Interviewer: The target is a cupin domain-containing protein: MKIFRYQEATEFEPIAGVRRRMLACGEKAQIVEYFLPKGTIFPLHMHPHEQTGFVERGVLRVSIGGQEYILGAGDGYYIPPNVEHSTTALEDCINVDVFSPPRDEYKDR

The starting antibody Fv is: VH: QVQLVQSGAEVKKPGASVKVSCKASGYTFTDKEMNWVRQAPGQGLEWMGNIFPGEGYTNYNEKFKNRVTMTRDTSTSTVYMELSSLRSEDTAVYYCARSIFDVLDYWGQGTLVTVSS VL: DIVMTQSPDSLAVSLGERATINCKSSQSYLDDEITKALVTWYQQKPGQPPKLLIYWTSKLASGVPDRFSGSGSGTDFTLTISSLQAEDVAVYYCQNNFTLPLTFGGGTKVEIK

Predicted starting complex, target first:
């Protein structure tokens, strides 16, 4: 696949109002968009995939390795492999994450 | 080690405001969020909101958004919660509680606010 | 807002016996094994502030005896006291850890039978 059309992306709703779209996926990197209604908490978790990302819109509280940060539009973050992290939408947010390697569970949903 | 010490009990009339203080010690004040939780007599717990002391960013429970203001003074490691337009239903013990990952790990002793006509 | 429903409202248990407290959330994450609901448990003794007992569903807070344990997934969560002691007489609250505003269960009063 070379071109990924936004309107063709499969939207997954892990909890009411939260939307996730895989925007693009290659062999080594995957781009995922989240829409997070105000108040959404992605509880503390970790994964072997390296994660970079940024806030496109809104205010996001990010907890990485026991430290908390308040991020606004344009702010980026890096989450090393297997580091515990959590995110909270303090306003309606759009954030974009890049995973390496791709998360296989996001390819179908 | 970690201590949260609150100001003393208050008696108020309906329509007044109250400002409760919470002085933190035993940790780096700007590293953790501070929450306010209230408990009406014989009732459960109700989260009012929090403040991130480093930047002063506040997040209020919508129920209180128009009546609550949370502030901090980093030079004294103190958080304040002000509740305006008091009603009899606001009679409660008000707790400050520190959090990380929304886990309230240390609590103040509580401040009784009584609203009576 | 997420409603946290505790059962039972009160519980009488003989010393040394098992006490089980249930907490049910009104929502959870759908079938996404990467992101899931977590809860926190607090103990409140008469005249005292709440005290952190268990966080992230199953992790014991510092200084909490190992007779306390937590478990659960989806919408259903459990606090267990394997052998009730006199000092365990308290009200226990669960807290939603996956949606703001933070919400608490109505509490479960544990007494000695």
């Amino acid at each position: 696949m070379k071109i990924f059309r936004y309107q063709e992306a499969t939207e997954f709703e892990p909890i009411a109002g939260v939307r996730r779209r895989m925007l693009a996926c290659g062999e080594k990197a995957q781009i995922v968009e989240y829409f997070l209604p105000k108040g959404t908490i992605f509880p503390l978790h970790m994964h072997p995939h390296e994660q970079t990302g940024f806030v496109e819109r809104g205010v996001l509280r990010v907890s990485i390795g026991g430290q908390e940060y308040i991020l606004g539009a344009g702010d980026g973050y890096y989450i090393p492999p297997n580091v515990e992290h959590s995110t909270t939408a303090l306003e309606d947010c759009i954030n974009v994450d890049v995973f390496s390697p791709p998360r296989d569970e996001y390819k179908d949903r | 080690q970690v201590q949260l010490v609150q100001s003393g009990a208050e008696v108020k009339k309906p329509g007044a405001s109250v400002k409760v203080s919470c002085k933190a010690s035993g940790y780096t004040f700007t590293d953790k969020e501070m929450n306010w939780v209230r408990q009406a007599p014989g009732q459960g717990l109700e989260w009012m909101g929090n403040i991130f002391p480093g930047e002063g960013y506040t997040n209020y429970n919508e129920k209180f958004k128009n009546r609550v203001t949370m502030t901090r003074d980093t030079s004294t490691s103190t958080v304040y919660m002000e509740l305006s337009s008091l009603r009899s239903e606001d009679t409660a013990v008000y707790y400050c509680a520190r959090s990380i990952f929304d886990v309230l790990d240390y609590w103040g002793q509580g401040t009784l606010v009584t609203v009576s006509s | 807002d997420i409603v946290m429903t505790q059962s039972p409202d009160s519980l009488a248990v003989s010393l040394g016996e098992r006490a089980t407290i249930n907490c049910k959330s009104s929502q959870s994450y759908l079938d996404d094994e990467i992101t899931k609901a977590l809860v926190t448990w607090y103990q409140q003794k008469p005249g005292q502030p709440p005290k952190l007992l268990i966080y992230w569903t199953s992790k014991l807070a510092s200084g909490v005896p190992d007779r306390f344990s937590g478990s659960g997934s989806g919408t259903d969560f459990t606090l267990t006291i394997s052998s009730l002691q006199a000092e365990d007489v308290a009200v226990y609250y669960c807290q939603n850890n996956f949606t703001l505003p933070l919400t608490f269960g109505g509490g479960t009063k544990v007494e000695i039978k």

Designer: All structures and outcomes here come from computation, not from experiment.

Interviewer: Numbering each chain sequentially, what does heavy-chain Glu33Tyr/Asp102Tyr with light-chain Asn97Met do?

Designer: The modelled interface deteriorates sharply. Both acids originally form salt bridges with target Arg61, which tyrosine cannot do. That may matter, but the candidate cannot be placed reliably, so the cause is uncertain.

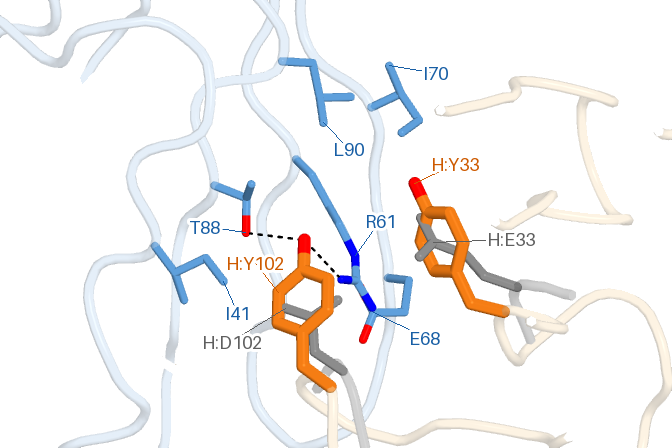
Heavy-chain Glu33Tyr/Asp102Tyr near target Arg61 and Glu68, with old side chains gray, new ones orange and target residues blue. These views use one predicted model apiece and draw its polar contacts as dashes; a bond that most other predictions lack is treated as absent in the text.

Interviewer: What about light-chain Leu30Glu/Ile34Gln?

Designer: It is a poorer predicted binder than the start. Glu30 keeps the backbone hydrogen bond to target Pro14, while position 34 trades packing against target Tyr106 for a hydrogen bond to target Arg103. This loop may prefer nonpolar side chains.

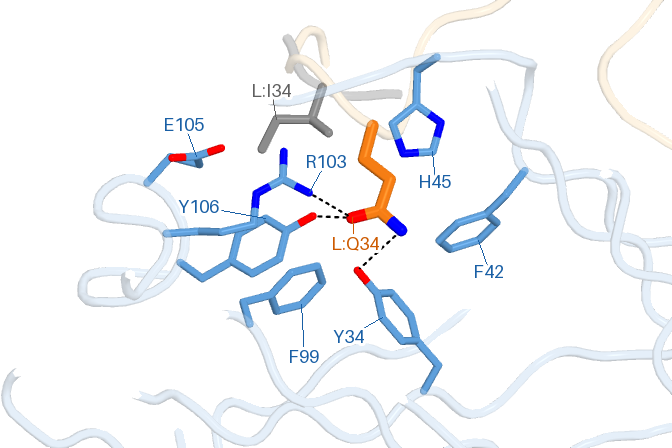
Light-chain Ile34Gln near target Arg103 and Tyr106.

Interviewer: And light-chain Tyr29Phe/Phe98His/Leu100His?

Designer: The modelled interaction gets much weaker, with no dependable binding geometry. The original residues cover target Pro14, Ile15, Ile41 and Pro43, a nonpolar patch that histidines may suit poorly. Phe29 also lacks the hydroxyl that bonds to the target Ile41 backbone.

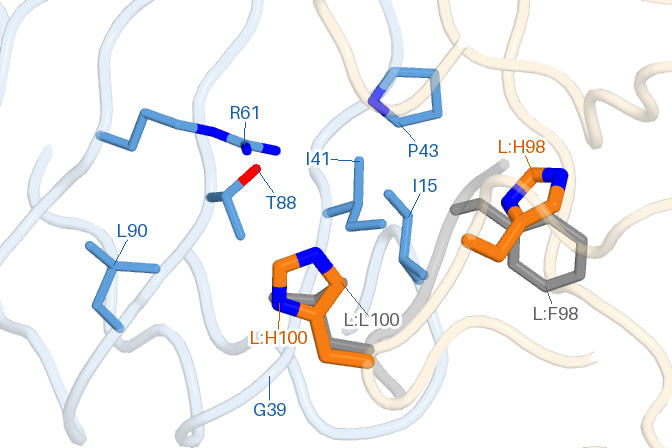
Light-chain Phe98His/Leu100His near target Ile15, Ile41 and Thr88.

Interviewer: How does heavy-chain Phe101Ser with light-chain Tyr29Trp fare?

Designer: The modelled interface improves, making this the best design so far. Ser101 still touches target Leu44 and adds hydrogen bonds to target Ser63 and Ser86. Trp29 gives up tyrosine's hydrogen bond, but its larger ring also reaches target Val18, Thr40 and Phe42. Either change could be responsible.

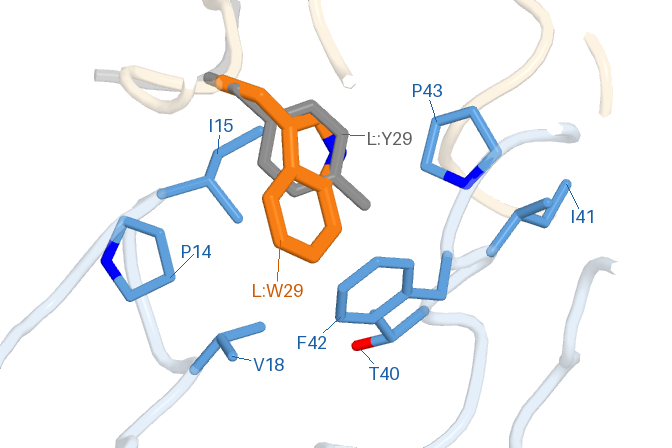
Light-chain Tyr29Trp near target Val18, Thr40 and Phe42.

Interviewer: Next, heavy-chain Asp31Ile/Asp102Leu with light-chain Ile34Trp?

Designer: That is expected to reduce affinity. Leu102 loses the salt bridge to target Arg61 and a hydrogen bond to target Thr88. Trp34, perhaps too bulky, leaves target Phe42, Pro43 and His45 for the stretch from His47 to His49.

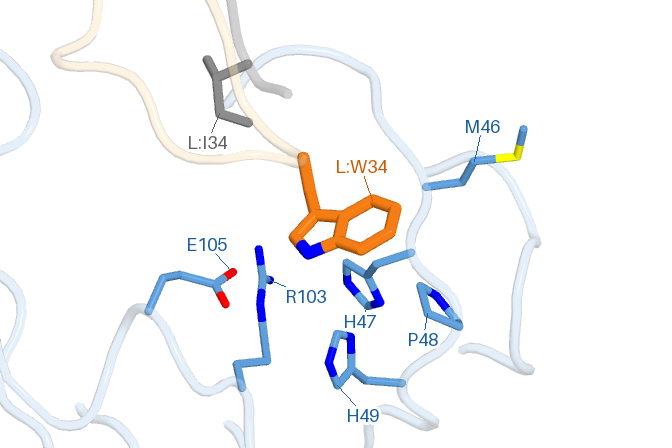
Light-chain Ile34Trp near target His47, Pro48 and His49, with the old binder overlaid on the new pose.

Interviewer: What happens with light-chain Gln27Gly/Ala37Ser?

Designer: Predicted binding is essentially unchanged, and neither change is kept. Position 27 loses only a glancing contact, and Ser37, like alanine, just brushes target Pro43 and Leu44.

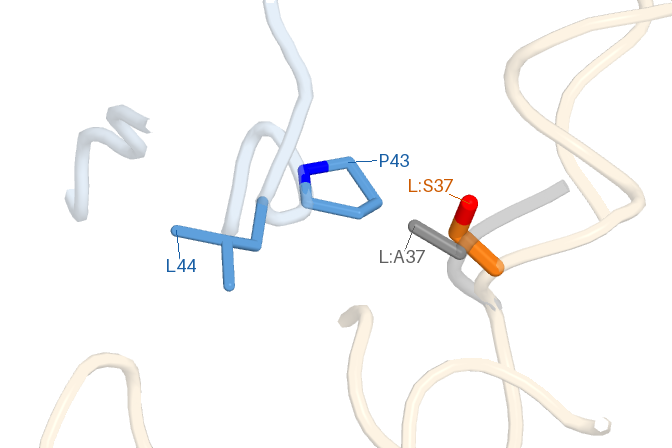
Light-chain Ala37Ser beside target Pro43 and Leu44.

Interviewer: And light-chain Trp29Ile/Asp31Glu?

Designer: The pair is predicted to destabilize the complex. Of the broad patch under tryptophan, isoleucine reaches only target Ile15. Glu31 keeps its charge but loses aspartate's salt bridge to target Arg20.

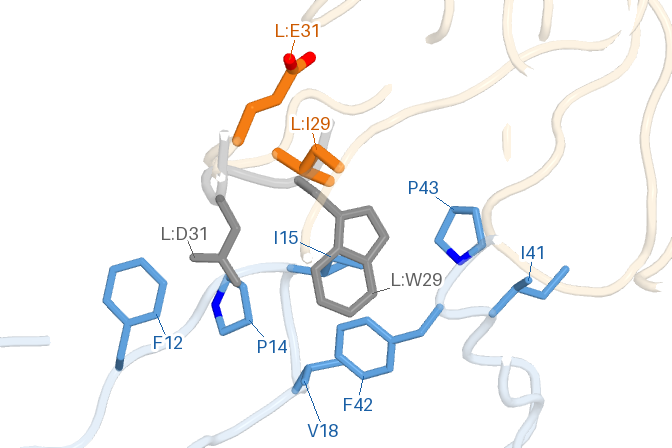
Light-chain Trp29Ile/Asp31Glu near target Pro14, Ile15 and Phe42.

Interviewer: What does light-chain Ile34Leu/Trp56Met/Thr99Met give?

Designer: A better predicted binder, so all three carry forward. Leu34 retains contact with target Phe42, Pro43 and His45. Met56 rests against target Leu44, whereas tryptophan bonds to that residue's backbone and touches target His45, Met46 and Glu84. Met99 stays peripheral. The contacts don't single out a cause.

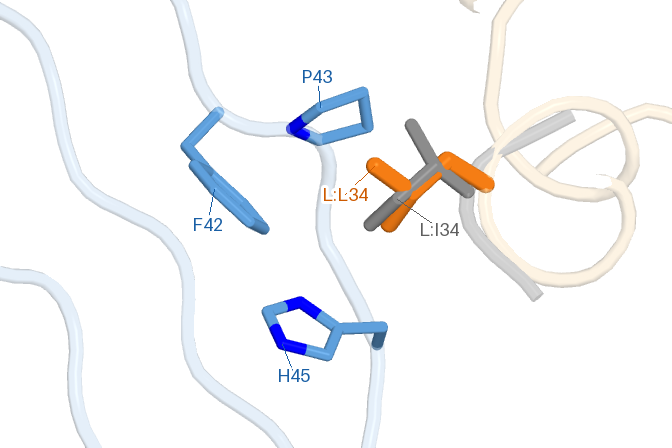
Light-chain Ile34Leu beside target Phe42, Pro43 and His45.

Interviewer: How about heavy-chain Phe52Tyr with light-chain Ser28Val/Leu34Phe?

Designer: The modelled interaction holds about level, so the best design so far stands. Tyr52 exchanges target Glu68 for Arg61 and Leu90, Val28 remains marginal, and Phe34 covers the same residues as leucine.

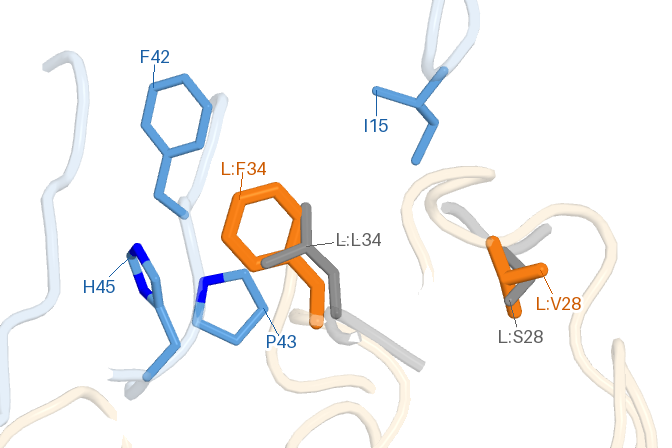
Light-chain Ser28Val/Leu34Phe near target Ile15, Phe42 and His45.

Interviewer: And light-chain Phe98Ile alone?

Designer: It is expected to enhance affinity and is kept. The backbone hydrogen bond to target Ile41 survives, but position 98 stops touching target Ile15, and light-chain Leu100 loses its packing against target Ile41. These contacts don't explain the gain.

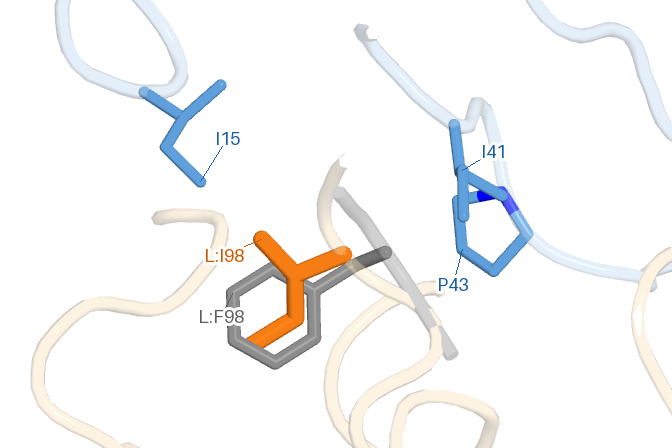
Light-chain Phe98Ile near target Ile15, Ile41 and Pro43.

Interviewer: What comes of heavy-chain Glu33Asp/Asp102Trp?

Designer: Predicted affinity hardly moves, and the pair is set aside. Asp33 maintains a salt bridge to target Arg61. Trp102 loses its own but lies against target Ile41 and Thr88, still hydrogen-bonding to the latter, which may compensate.

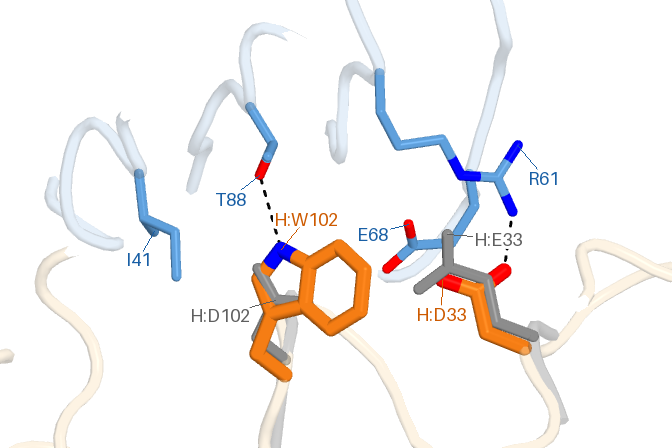
Heavy-chain Glu33Asp/Asp102Trp near target Ile41, Arg61 and Thr88.

Interviewer: Next, heavy-chain Ser101Asn with light-chain Ala37Ser?

Designer: The modelled interaction gets stronger, and both are retained. Asn101 keeps the hydrogen bonds to target Ser63 and Glu68, though not Ser86. Ser37 now sits against target Pro43 and Leu44 and bonds to the latter's backbone. Since Ala37Ser also appears in an earlier neutral candidate, any benefit may depend on its surroundings.

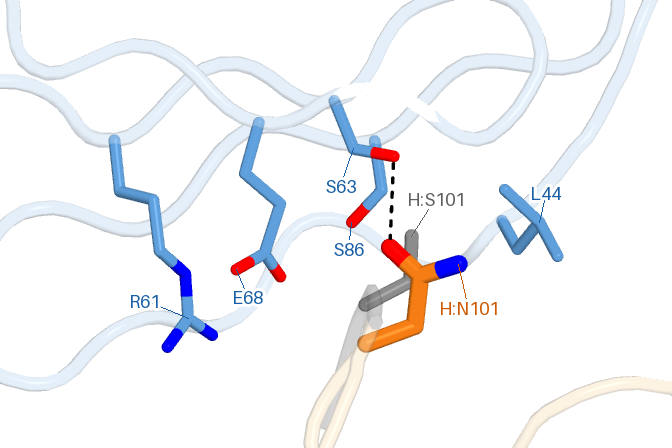
Heavy-chain Ser101Asn near target Ser63, Glu68 and Ser86.

Interviewer: What about light-chain Ser28Tyr/Ser37Asp?

Designer: The modelled interface deteriorates. Position 28 still only skims the target, while Asp37 loses serine's close fit and its bond to the target Leu44 backbone. A carboxylate, unable to donate a hydrogen bond, probably suits this spot poorly.

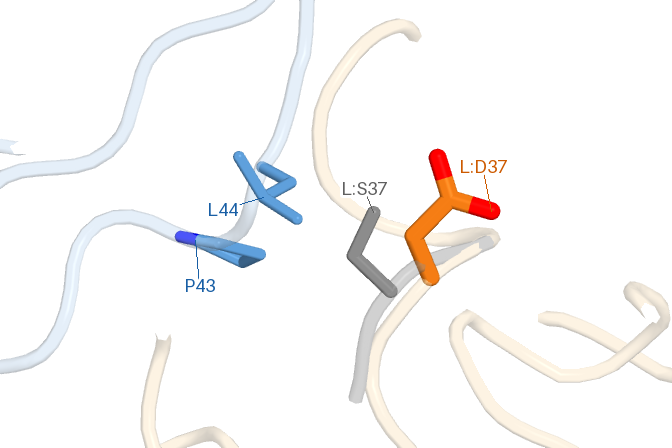
Light-chain Ser37Asp beside target Pro43 and Leu44.

Interviewer: And light-chain Trp29Tyr/Leu34Val?

Designer: This candidate is a poorer predicted binder. Tyr29 bonds to the target Ile41 backbone but misses target Val18 and Thr40, while Val34 keeps leucine's partners. Broad coverage at position 29 seems worth more than that bond.

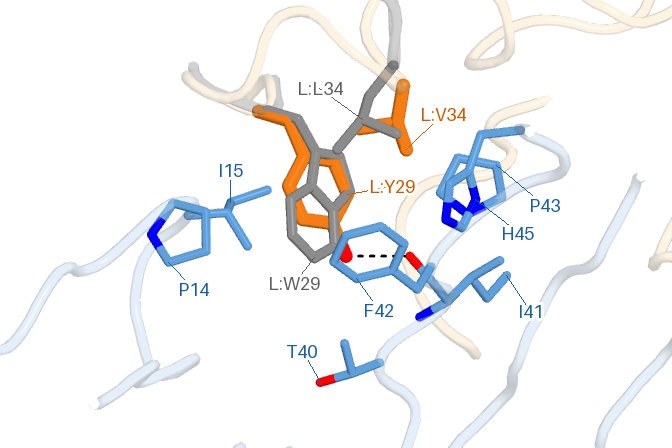
Light-chain Trp29Tyr/Leu34Val near target Thr40, Ile41 and His45.

Interviewer: How does heavy-chain Ile100Arg with light-chain Trp29Met do?

Designer: It is expected to reduce affinity greatly. Arg100 scarcely reaches target Gly66 and Glu68, where isoleucine fits closely, and forms no salt bridge despite the nearby acid. Met29 holds only target Ile15 and Pro43. Lost packing on both chains is the likely cause.

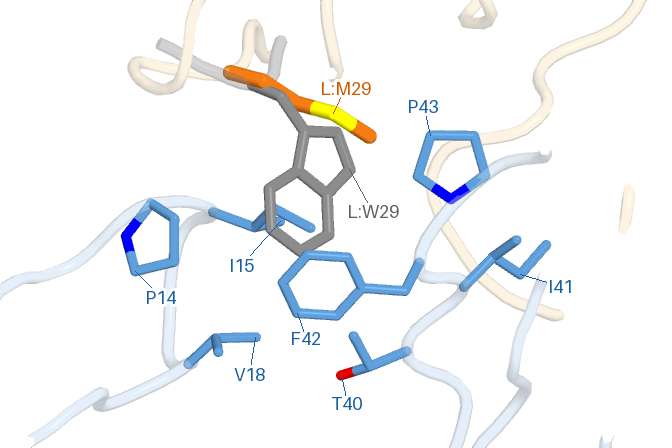
Light-chain Trp29Met near target Ile15, Val18 and Pro43.

Interviewer: What of heavy-chain Ile100Leu/Asp102Pro with light-chain Asn97Ser?

Designer: The modelled interaction gets far weaker. Leu100 keeps its neighbours and Ser97 is marginal, but Pro102 loses the salt bridge to target Arg61. Proline may also reshape the loop, since heavy-chain Asn101 moves from target Leu44 and Ser63 toward Arg61, Ser86 and Thr88.

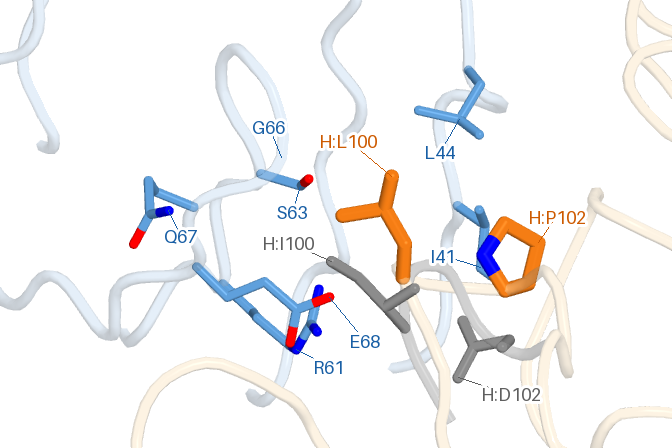
Heavy-chain Ile100Leu/Asp102Pro near target Ile41, Leu44 and Arg61.

Interviewer: And light-chain Leu30Asn/Ile98Met?

Designer: These changes are predicted to destabilize the complex. Both positions keep their backbone hydrogen bonds, but Asn30 loses leucine's contact with target Phe12, a ring that plausibly prefers a nonpolar partner. Met98 may also contribute.

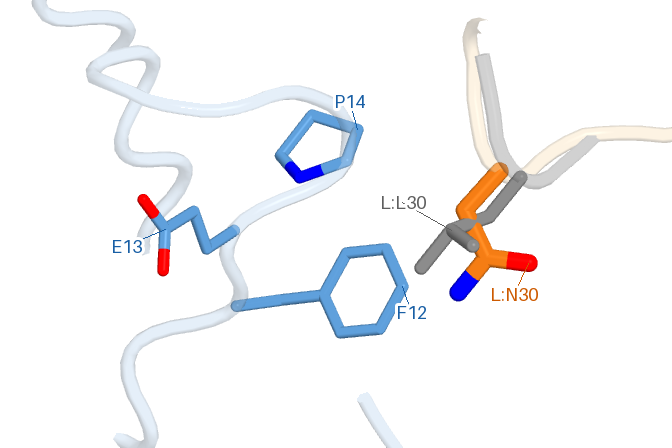
Light-chain Leu30Asn near target Phe12 and Pro14.

Interviewer: What does heavy-chain Tyr57Phe do?

Designer: The modelled interface is about as good as before, and tyrosine stays. Either ring lies against target Val59 and Leu90, so the hydroxyl appears dispensable.

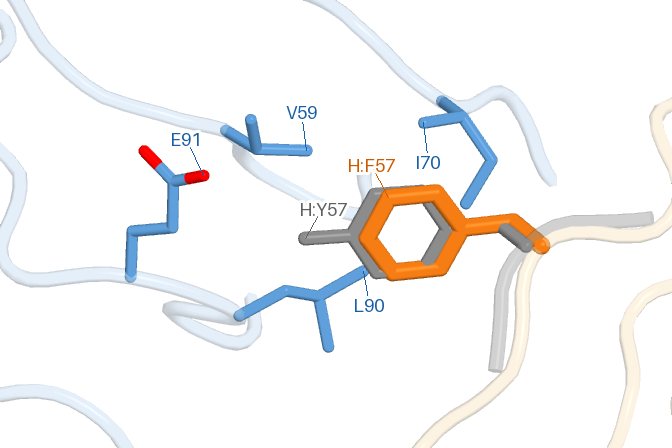
Heavy-chain Tyr57Phe beside target Val59 and Leu90.

Interviewer: Which design is best overall?

Designer: The one carrying heavy-chain Phe101Asn and light-chain Tyr29Trp/Ile34Leu/Ala37Ser/Trp56Met/Phe98Ile/Thr99Met. It is a far better predicted binder than the start, with a confidently modelled interface.

Its sequence is: VH: QVQLVQSGAEVKKPGASVKVSCKASGYTFTDKEMNWVRQAPGQGLEWMGNIFPGEGYTNYNEKFKNRVTMTRDTSTSTVYMELSSLRSEDTAVYYCARSINDVLDYWGQGTLVTVSS VL: DIVMTQSPDSLAVSLGERATINCKSSQSWLDDELTKSLVTWYQQKPGQPPKLLIYMTSKLASGVPDRFSGSGSGTDFTLTISSLQAEDVAVYYCQNNIMLPLTFGGGTKVEIK

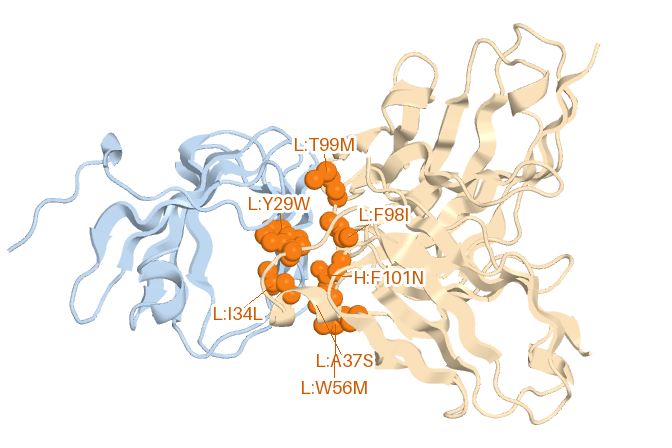
The final complex, with the target pale blue, the binder pale orange and side chains that differ from the start as orange spheres.

Interviewer: So what does this target want from a binder?

Designer: The predictions favor nonpolar coverage of its patch around Phe12, Pro14, Ile15, Phe42 and Pro43. On the light chain, that means tryptophan at 29 and leucine at 30 and 34, with a small hydrogen-bonding serine at 37 and methionine at 56 beside target Leu44. Light-chain Ile98 and Leu100 pair backbone to backbone with target Ile41 and Gly39, and isoleucine over phenylalanine at 98 is the only gain traced to a single change.

On the heavy chain, they favor isoleucine at 100, a compact polar residue at 101 facing target Ser63, an aromatic ring at 57, and an acid at 33 facing target Arg61, supported by Asp102.

Most changes come in groups, so blame is tentative, but the predictions argue against shrinking light-chain Trp29, making light-chain Leu30 polar, placing an acid at light-chain 37, putting arginine at heavy-chain 100 or proline at heavy-chain 102, and removing both acids that face target Arg61.